# A nanobody against a gammaproteobacterial DUF3530 domain-containing protein

Target sequence: MRKQIVGCLLSVSILMGHEVLASDLEKEKRWADQVVDALMDGEEHYLNDGKSDFLSLVTENAEGDTPYGAVVMHGSGVHPNWSTIVQPLRVGLTEQGWHTISIQMPVLANDATHDEYTEVFPEVPARIDAAIKYLKEEMDVKRVVLIAHSLGSSMTAYHLSLNKPEVDGFVAIGMGGGGSAPERNTLEHLKKIDMPMLDLFGSDDLESVTKSSLARKESQSHNAAYEQVVEEGADHFFDGEEDALLNHVTNWLTKQKTSWQ

Starting nanobody (VHH): EVQLLESGGGEVQPGGSLRLSCAASGFISKYDQLSWYRQAPGKQREWVSVIIGGSETFYAESVKGRFTISRDNAKNTLYLQMSSLRAEDTAVYYCARNSGYVDEDTPPSWGQGTLVTVKP

A model of the two together, with the target as the first chain:
């Protein structure tokens, strides 16, 4: 820049070119190392969201090749082999004709509040899309269902509403009504989701889940392929109710297979 | 409101062992995230270990293989078993509870801390 005073402008441009992730990648690495060391079912596979590598667990259908694949997504602050919801489904569905890929959702430090998680929602779409791509391109999957627990279901609804990825169904487990921030406004996101959906929760789930159930159903009133199911006696984690969890999800998936015929 | 009280700190020789306890008063769900943190003199508080879902445990790299976190639901108590202690483990140790699965904004609960001193 020999003809211009560009030093200050050039410095500002360089600084403005940096992207800052809200998520805690050190925590993800700690989880990934320990999850992989203890893994008994499926295989680790690192995907890339365009900014960082993140852990996924790929578990093949027990009977071999299948056109059906599920992306499994955990709730806040945990990992792809989480013992509740995630592990029972990522393993159990492979006995029901499905490949599964369970992915590391963005996480914050252990002392982060629920509201602080709003900052990681923009990181979610690229991770879900990487998992969909892997199922379709590397495992020859033709029908993809997104299966998500708790905060992960709000993150998934955000992506589905905003970006309309090509998927064939959505299973939300323990979904709340969300918050007021635009990213967190799950009820508004639901109004824009048109694919077949299962909205599954327990009668003993969190107040935010049980109290919002009618509002979630109303937000889906345009969708003839929406189903809300309550498991009597189940809590937010379906603890001790893993068979009921798997049965509800499998029964709904079987209905979808019939419609795809 | 949940209140947390640490105990079991004290002086120990290098290579020694201590067991920290964190007694909780009030409701603690088995799904809460229960953690140990520590703060050495002049340093920022750092995460040490967490137990989630009542049984899944994770550790900072600096303590992995030497420290064990556990929980006794009947006694409503969190533990940190520390072994092969080193001078750099000298710190005030805090327990913390985070209910990150609750939809409402519930701030973490913190104990008052217990001092662990590993003699030089």
């Amino acid at each position: 820049m020999r003809k211009q005073i560009v030093g200050c402008l050039l410095s500002v441009s360089i600084l403005m070119g940096h992207e800052v992730l809200a998520s805690d990648l050190e925590k993800e690495k700690r989880w990934a190392d320990q999850v992989v060391d203890a893994l008994m079912d499926g295989e680790e596979h690192y995907l890339n969201d365009g900014k960082s590598d993140f852990l996924s667990l790929v578990t093949e259908n027990a009977e071999g090749d299948t056109p059906y694949g599920a992306v499994v997504m955990h709730g806040s602050g945990v990992h792809p082999n989480w013992s509740t919801i995630v592990q029972p489904l990522r393993v159990g569905l492979t006995e029901q004709g499905w490949h599964t890929i369970s992915i590391q959702m963005p996480v914050l430090a252990n002392d982060a509040t629920h509201d602080e998680y709003t900052e990681v929602f923009p990181e979610v779409p690229a991770r879900i899309d990487a998992a969909i791509k892997y199922l379709k391109e590397e495992m020859d999957v033709k029908r993809v269902v997104l299966i998500a627990h708790s905060l992960g279901s709000s993150m998934t609804a955000y992506h589905l509403s905003l970006n309309k990825p090509e998927v064939d169904g959505f299973v939300a487990i323990g979904m709340g009504g969300g918050g007021s921030a635009p990213e967190r406004n799950t009820l508004e996101h639901l109004k824009k989701i048109d694919m077949p959906m299962l909205d599954l929760f327990g009668s003993d789930d969190l107040e935010s889940v049980t109290k919002s159930s009618l509002a979630r159903k109303e937000s889906q009133s345009h969708n003839a392929a929406y189903e809300q199911v309550v498991e009597e006696g189940a809590d937010h984690f379906f603890d001790g109710e893993e068979d009921a969890l798997l049965n509800h999800v499998t029964n709904w998936l079987t209905k979808q297979k019939t419609s795809w015929q | 409101e949940v209140q947390l009280l640490e105990s079991g700190g004290g002086e120990v020789q290098p290579g020694g062992s201590l067991r920290l306890s964190c007694a909780a008063s009030g409701f603690i769900s088995k799904y809460d995230q229960l953690s140990w943190y520590r703060q050495a003199p002049g340093k920022q508080r750092e995460w040490v270990s967490v137990i989630i879902g009542g049984s899944e445990t994770f550790y900072a790299e600096s303590v992995k293989g030497r420290f064990t976190i556990s929980r006794d639901n009947a006694k409503n108590t969190l533990y940190l078993q520390m072994s092969s202690l080193r001078a750099e483990d000298t710190a005030v140790y805090y327990c913390a509870r985070n209910s990150g699965y609750v939809d409402e904004d519930t701030p973490p609960s913190w104990g008052q801390g217990t001092l662990v001193t590993v003699k030089p």

The target site combined aromatic residues (Trp31, Trp82, Phe237), histidines (His79, His114, His236) and acidic groups (Asp111, Asp115, Glu207, Asp235), spread over loops and helices. Residues are numbered sequentially along each chain, without an antibody numbering scheme, and every mutation was in the binder.

All structures and outcomes came from computation, and none was measured in the laboratory. Each candidate was built from and compared with the reference, the best design up to that point. The starting nanobody could not be placed reliably on the target, so its contacts were unknown.

1. Val50Arg put a long, positive side chain in place of a small hydrophobic one in CDR2. Computed binding went down, and the mutation was dropped. The model offered no dependable contacts to explain the loss.

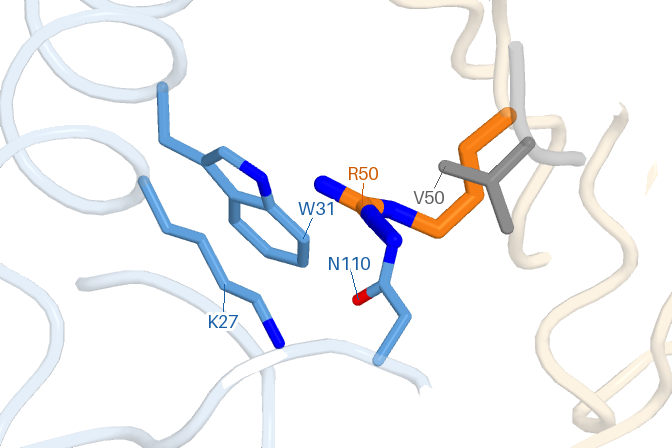
Val50Arg is shown near target Lys27, Trp31 and Asn110, with the old side chain gray, the new one orange and target residues blue. In every panel, a dashed line is a polar contact in that particular model; some don't hold up in repeat predictions, and the text doesn't count them.

2. Tyr31Asp exchanged an aromatic ring in CDR1 for a short carboxylate. The candidate scored below the reference and was discarded. Its placement remained uncertain, so a cost from losing the ring or adding charge was only conjecture.

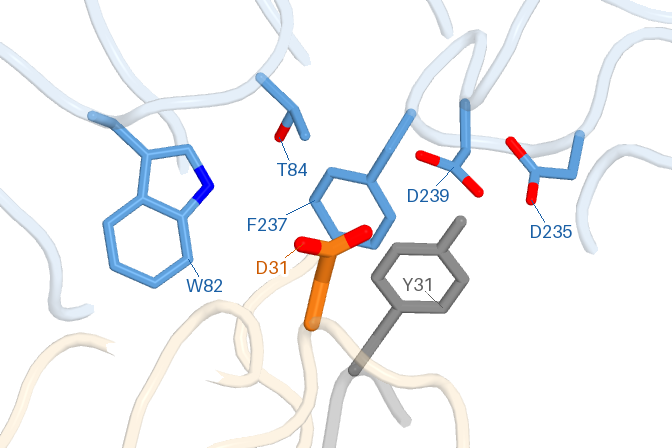
Tyr31Asp is shown with target Trp82, Asp235, Phe237 and Asp239.

3. Glu56Met replaced an acidic CDR2 side chain with a nonpolar one of similar length. It underperformed in silico and was not kept. No settled binding mode emerged to suggest why.

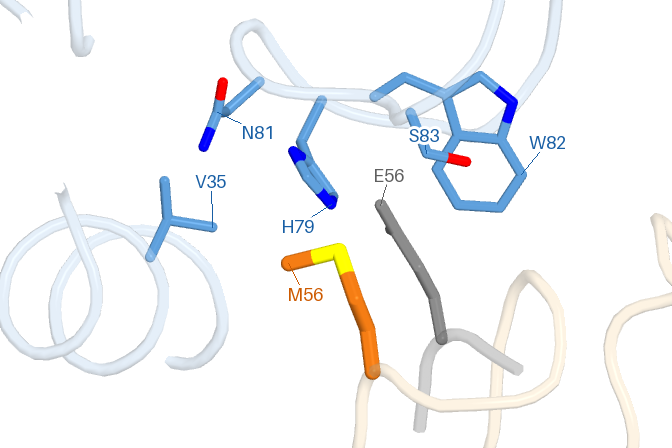
Glu56Met is shown with target His79, Trp82 and Ser83.

4. Pro108His traded a backbone-constraining ring in CDR3 for an imidazole. Computed binding was essentially unchanged, the orientation stayed unresolved, and the proline was retained.

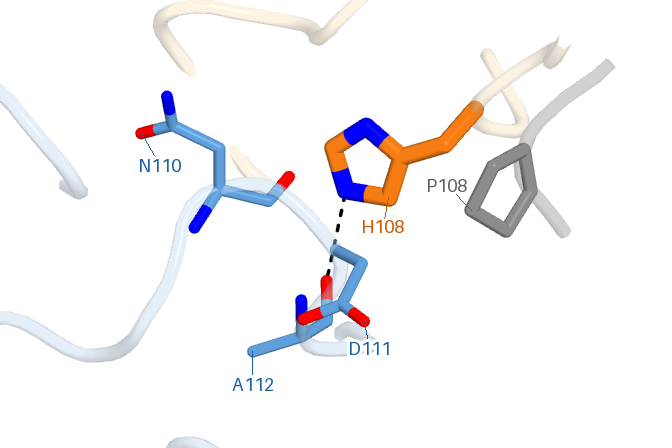
Pro108His is shown with target Asn110, Asp111 and Ala112.

5. Lys30Pro, Phe58Pro, Tyr59Ala and Tyr101Phe altered all three CDRs. Together they were predicted to destabilize the complex and were set aside. The prolines may have distorted their loops, but without a reliable structure or separate tests no mutation could be blamed.

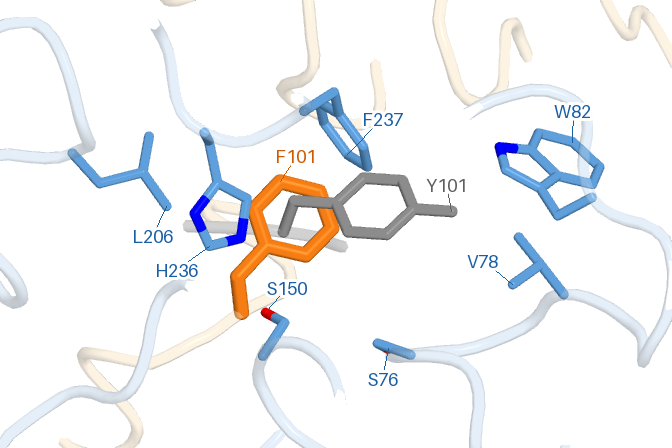
Tyr101Phe is shown with target Ser150, Leu206, His236 and Phe237.

6. Tyr31Leu in CDR1 was combined with Gly53Trp, Glu56Val and Phe58Asn in CDR2, removing two aromatic side chains and adding a larger one elsewhere. This candidate scored below the reference, which stayed in place. Its position on the target was too uncertain to reveal a cause.

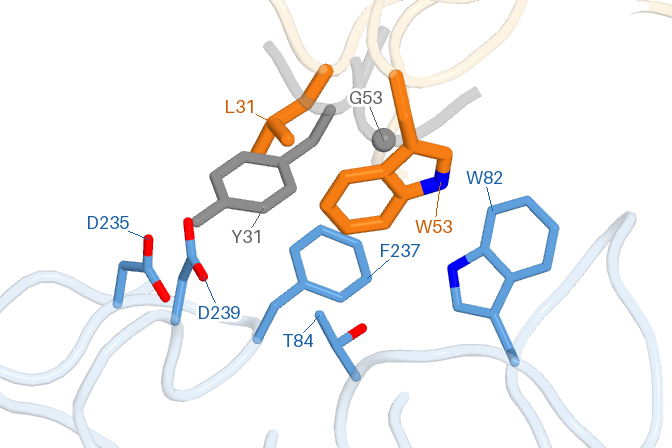
Tyr31Leu and Gly53Trp are shown with target Trp82, Thr84 and Phe237.

7. Tyr31Met substituted a flexible, nonpolar chain for the CDR1 ring. The candidate scored about level with the reference and was not carried forward. The model did place Met31 against target Thr84 and Phe237, suggesting that a nonpolar group could be accommodated there.

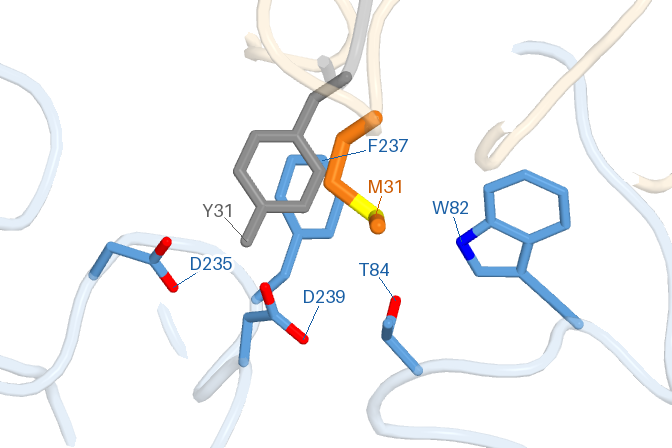
Tyr31Met is shown with target Trp82, Thr84 and Phe237.

8. Gly53Pro replaced a flexible CDR2 residue, whose contacts were unknown, with a rigid one. Computed binding went up sharply, and this candidate became the reference. Pro53 rested against target Phe237, and its backbone formed a hydrogen bond to target Trp82. Proline probably held the loop in a suitable shape while offering a compact nonpolar surface to this aromatic patch.

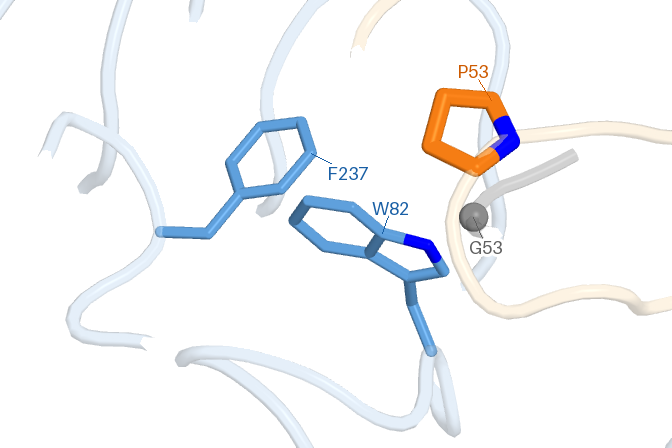
Gly53Pro is shown with target Trp82 and Phe237.

9. Asp103Ser removed a charge from a CDR3 residue that only grazed target Gly178 and Ser208. Predicted stability hardly moved, and Asp103 was retained. Ser103 had no persistent partner, and binder Tyr37 lost its packing against target Asp111. The aspartate apparently contributed little in this background.

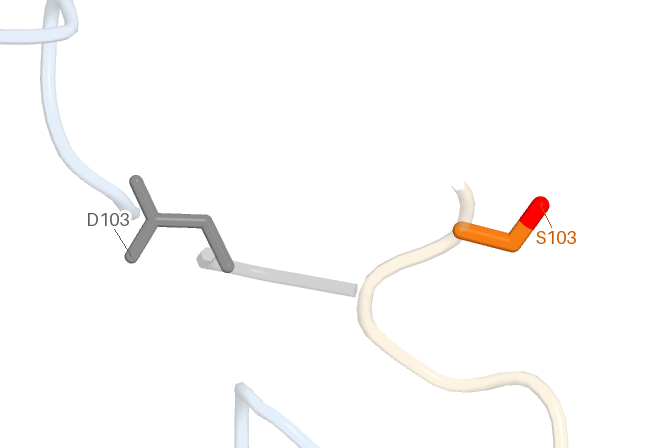
Asp103Ser is shown with the old binder superimposed on the new pose and no target residue near enough to draw.

10. Pro53Asn, Thr57Ser, Ser99Thr and Val102Ala were made together. Pro53 had engaged target Trp82 and Phe237. The others had made faint contacts: Thr57 with target Gln34, Ser99 with His114, and Val102 with His114, Ser150, Leu206 and Ser208. The candidate scored far below the reference and was discarded. Asn53 lay against target Trp82 and hydrogen-bonded to Ser83, while the Ala102 backbone bonded to target His114. However, binder Lys30 lost its salt bridge to target Asp235, and binder Tyr31 lost its packing on Leu206 and its bond to the His236 backbone. Removing the proline may have unsettled neighboring CDR1, although that mutation was not isolated.

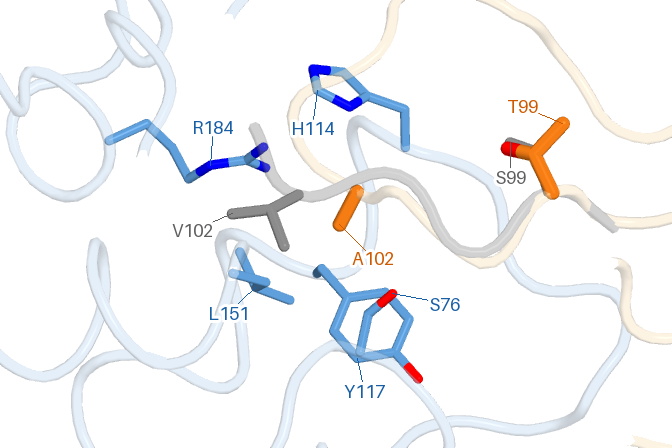
Val102Ala and Ser99Thr are shown near target Ser76, His114 and Tyr117, with the old binder superimposed on the new pose.

11. Phe58His changed a CDR2 ring that had nestled against target Trp31, Gln34 and His79. The mutation was predicted to destabilize the complex severely and was rejected. His58 still touched Trp31 and Gln34 and added hydrogen bonds to both, but the His79 contact disappeared, as did the bond from binder Glu56 to the target Ser83 backbone. The patch appeared to favor a hydrophobic ring, perhaps because the new bonds did not repay the cost of stripping water from histidine.

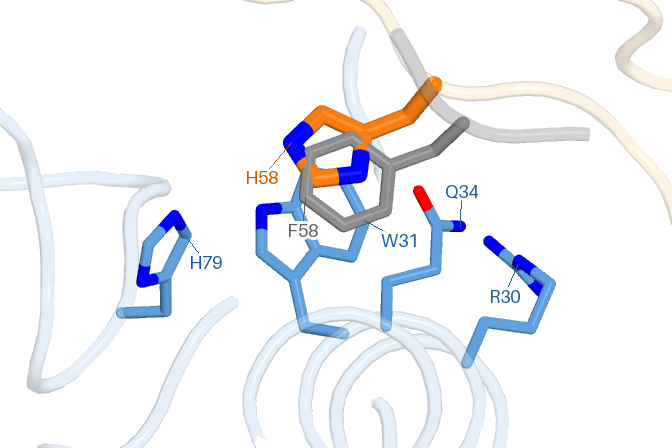
Phe58His is shown with target Arg30, Trp31, Gln34 and His79.

12. Val102Ser placed a small polar residue in CDR3 where valine had brushed target His114, Ser150, Leu206 and Ser208. The candidate outperformed the reference in silico and replaced it. Ser102 itself only skimmed Leu206, but binder Tyr101 exchanged packing on target Leu206 for Gly75 and Ser76, and binder Lys30 reached target Phe237. The benefit may have been indirect, with serine letting the loop settle differently, though the contacts gave no firm explanation.

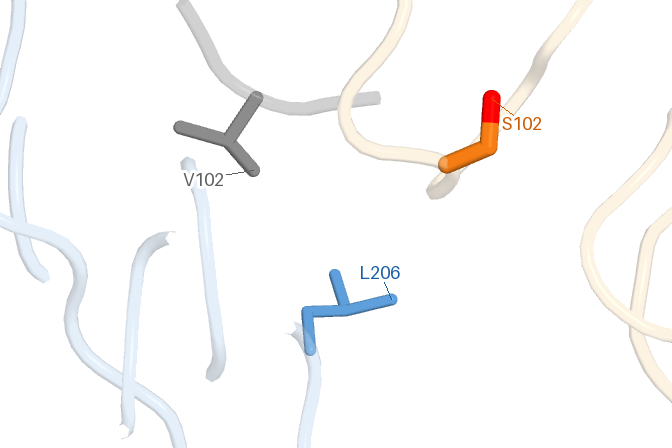
Val102Ser is shown near target Leu206, with the old binder superimposed on the new pose.

13. Pro53Gly was combined with Ser99Arg, Gly100Lys and Asp105Asn in CDR3. Pro53 had contacted target Trp82 and Phe237, Ser99 had lacked a steady partner, and Gly100 had grazed target Ser76 and His114. Asp105 had bonded to the backbone of target His114 and Asp115, close to the latter's like charge. Computed binding went down steeply, and none of the mutations was kept. Lys100 reached target Asn110 and Tyr117, and Asn105 bonded to Thr113, but Arg99 found no lasting contact. Gly53 kept only a light touch on Trp82, while binder Lys30 lost target Asp235 and Phe237, and binder Tyr31 lost Leu206. The resemblance to candidate 10 suggested, without proving, that Pro53 supported the CDR1 contacts.

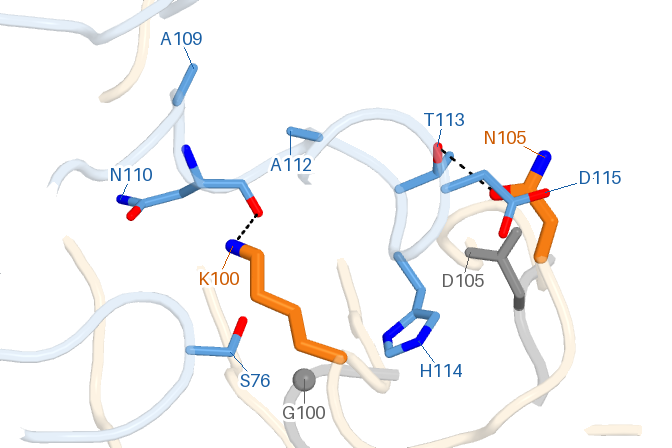
Gly100Lys and Asp105Asn are shown with target Asn110, Thr113, His114 and Asp115.

14. Ile52Leu and Gly54Asn in CDR2 accompanied Gly100Leu and Thr106Val in CDR3. Ile52 had packed against target Trp31 and Val78. The rest had made slight contacts: Gly54 with target Trp82, Ser83, Thr84 and Phe237, Gly100 with Ser76 and His114, and Thr106 with Thr113. The set was predicted to stabilize the complex, and the candidate became the reference. Leu52 and Asn54 both leaned on target Trp82, Asn54 hydrogen-bonded to Ser83, and the Leu100 backbone bonded to His114. Val106 remained marginal. Pro53 lost its backbone bond to Trp82, and Lys30 gave up target Phe237 and a salt bridge to Asp239 while gaining packing on Asp235. Fuller coverage of Trp82 plausibly outweighed these losses, but no single mutation could be credited.

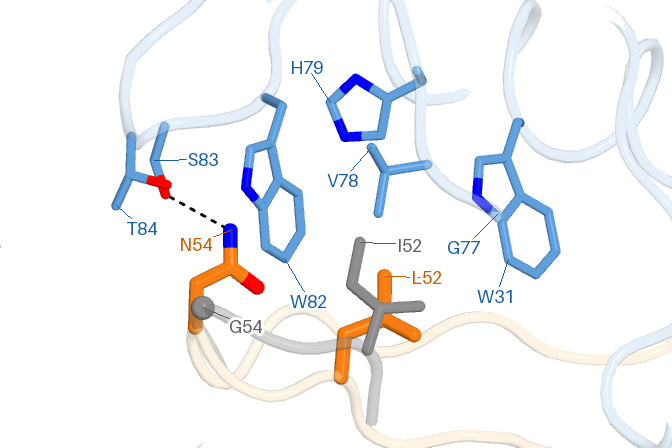
Ile52Leu and Gly54Asn are shown with target Trp31, Val78, Trp82 and Ser83.

Candidate 14 was the best design overall, with a confidently modelled interface and computed binding far above the start. It carried Ile52Leu, Gly53Pro, Gly54Asn, Gly100Leu, Val102Ser and Thr106Val.

Final nanobody: EVQLLESGGGEVQPGGSLRLSCAASGFISKYDQLSWYRQAPGKQREWVSVILPNSETFYAESVKGRFTISRDNAKNTLYLQMSSLRAEDTAVYYCARNSLYSDEDVPPSWGQGTLVTVKP

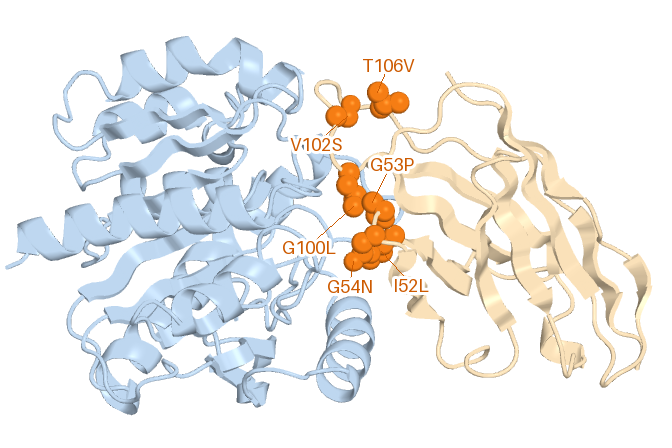
The final complex is shown with the target pale blue, the binder pale orange and the side chains that differ from the start as orange spheres.

The predictions favored a binder that covered the target's aromatic residues with nonpolar surfaces. The clearest preferences were proline at 53, against target Phe237, and phenylalanine at 58, against target Trp31 and Gln34. In the final model, binder Trp47 and Val50 also covered Trp31, Leu52 and Asn54 met Trp82, and Tyr31 and Tyr101 lay against His236 and Phe237. Polar contacts completed the interface: binder Lys30 paired with target Asp235, and CDR3 hydrogen-bonded along the target loop from Asn110 to Asp115, with serine preferred to valine at 102.

The predictions disfavored histidine at 58 and the combinations that removed Pro53, even when new hydrogen bonds appeared. Arg50, Asp31 and Met56 were also unfavorable in the binder, although they were tested only where its placement was uncertain.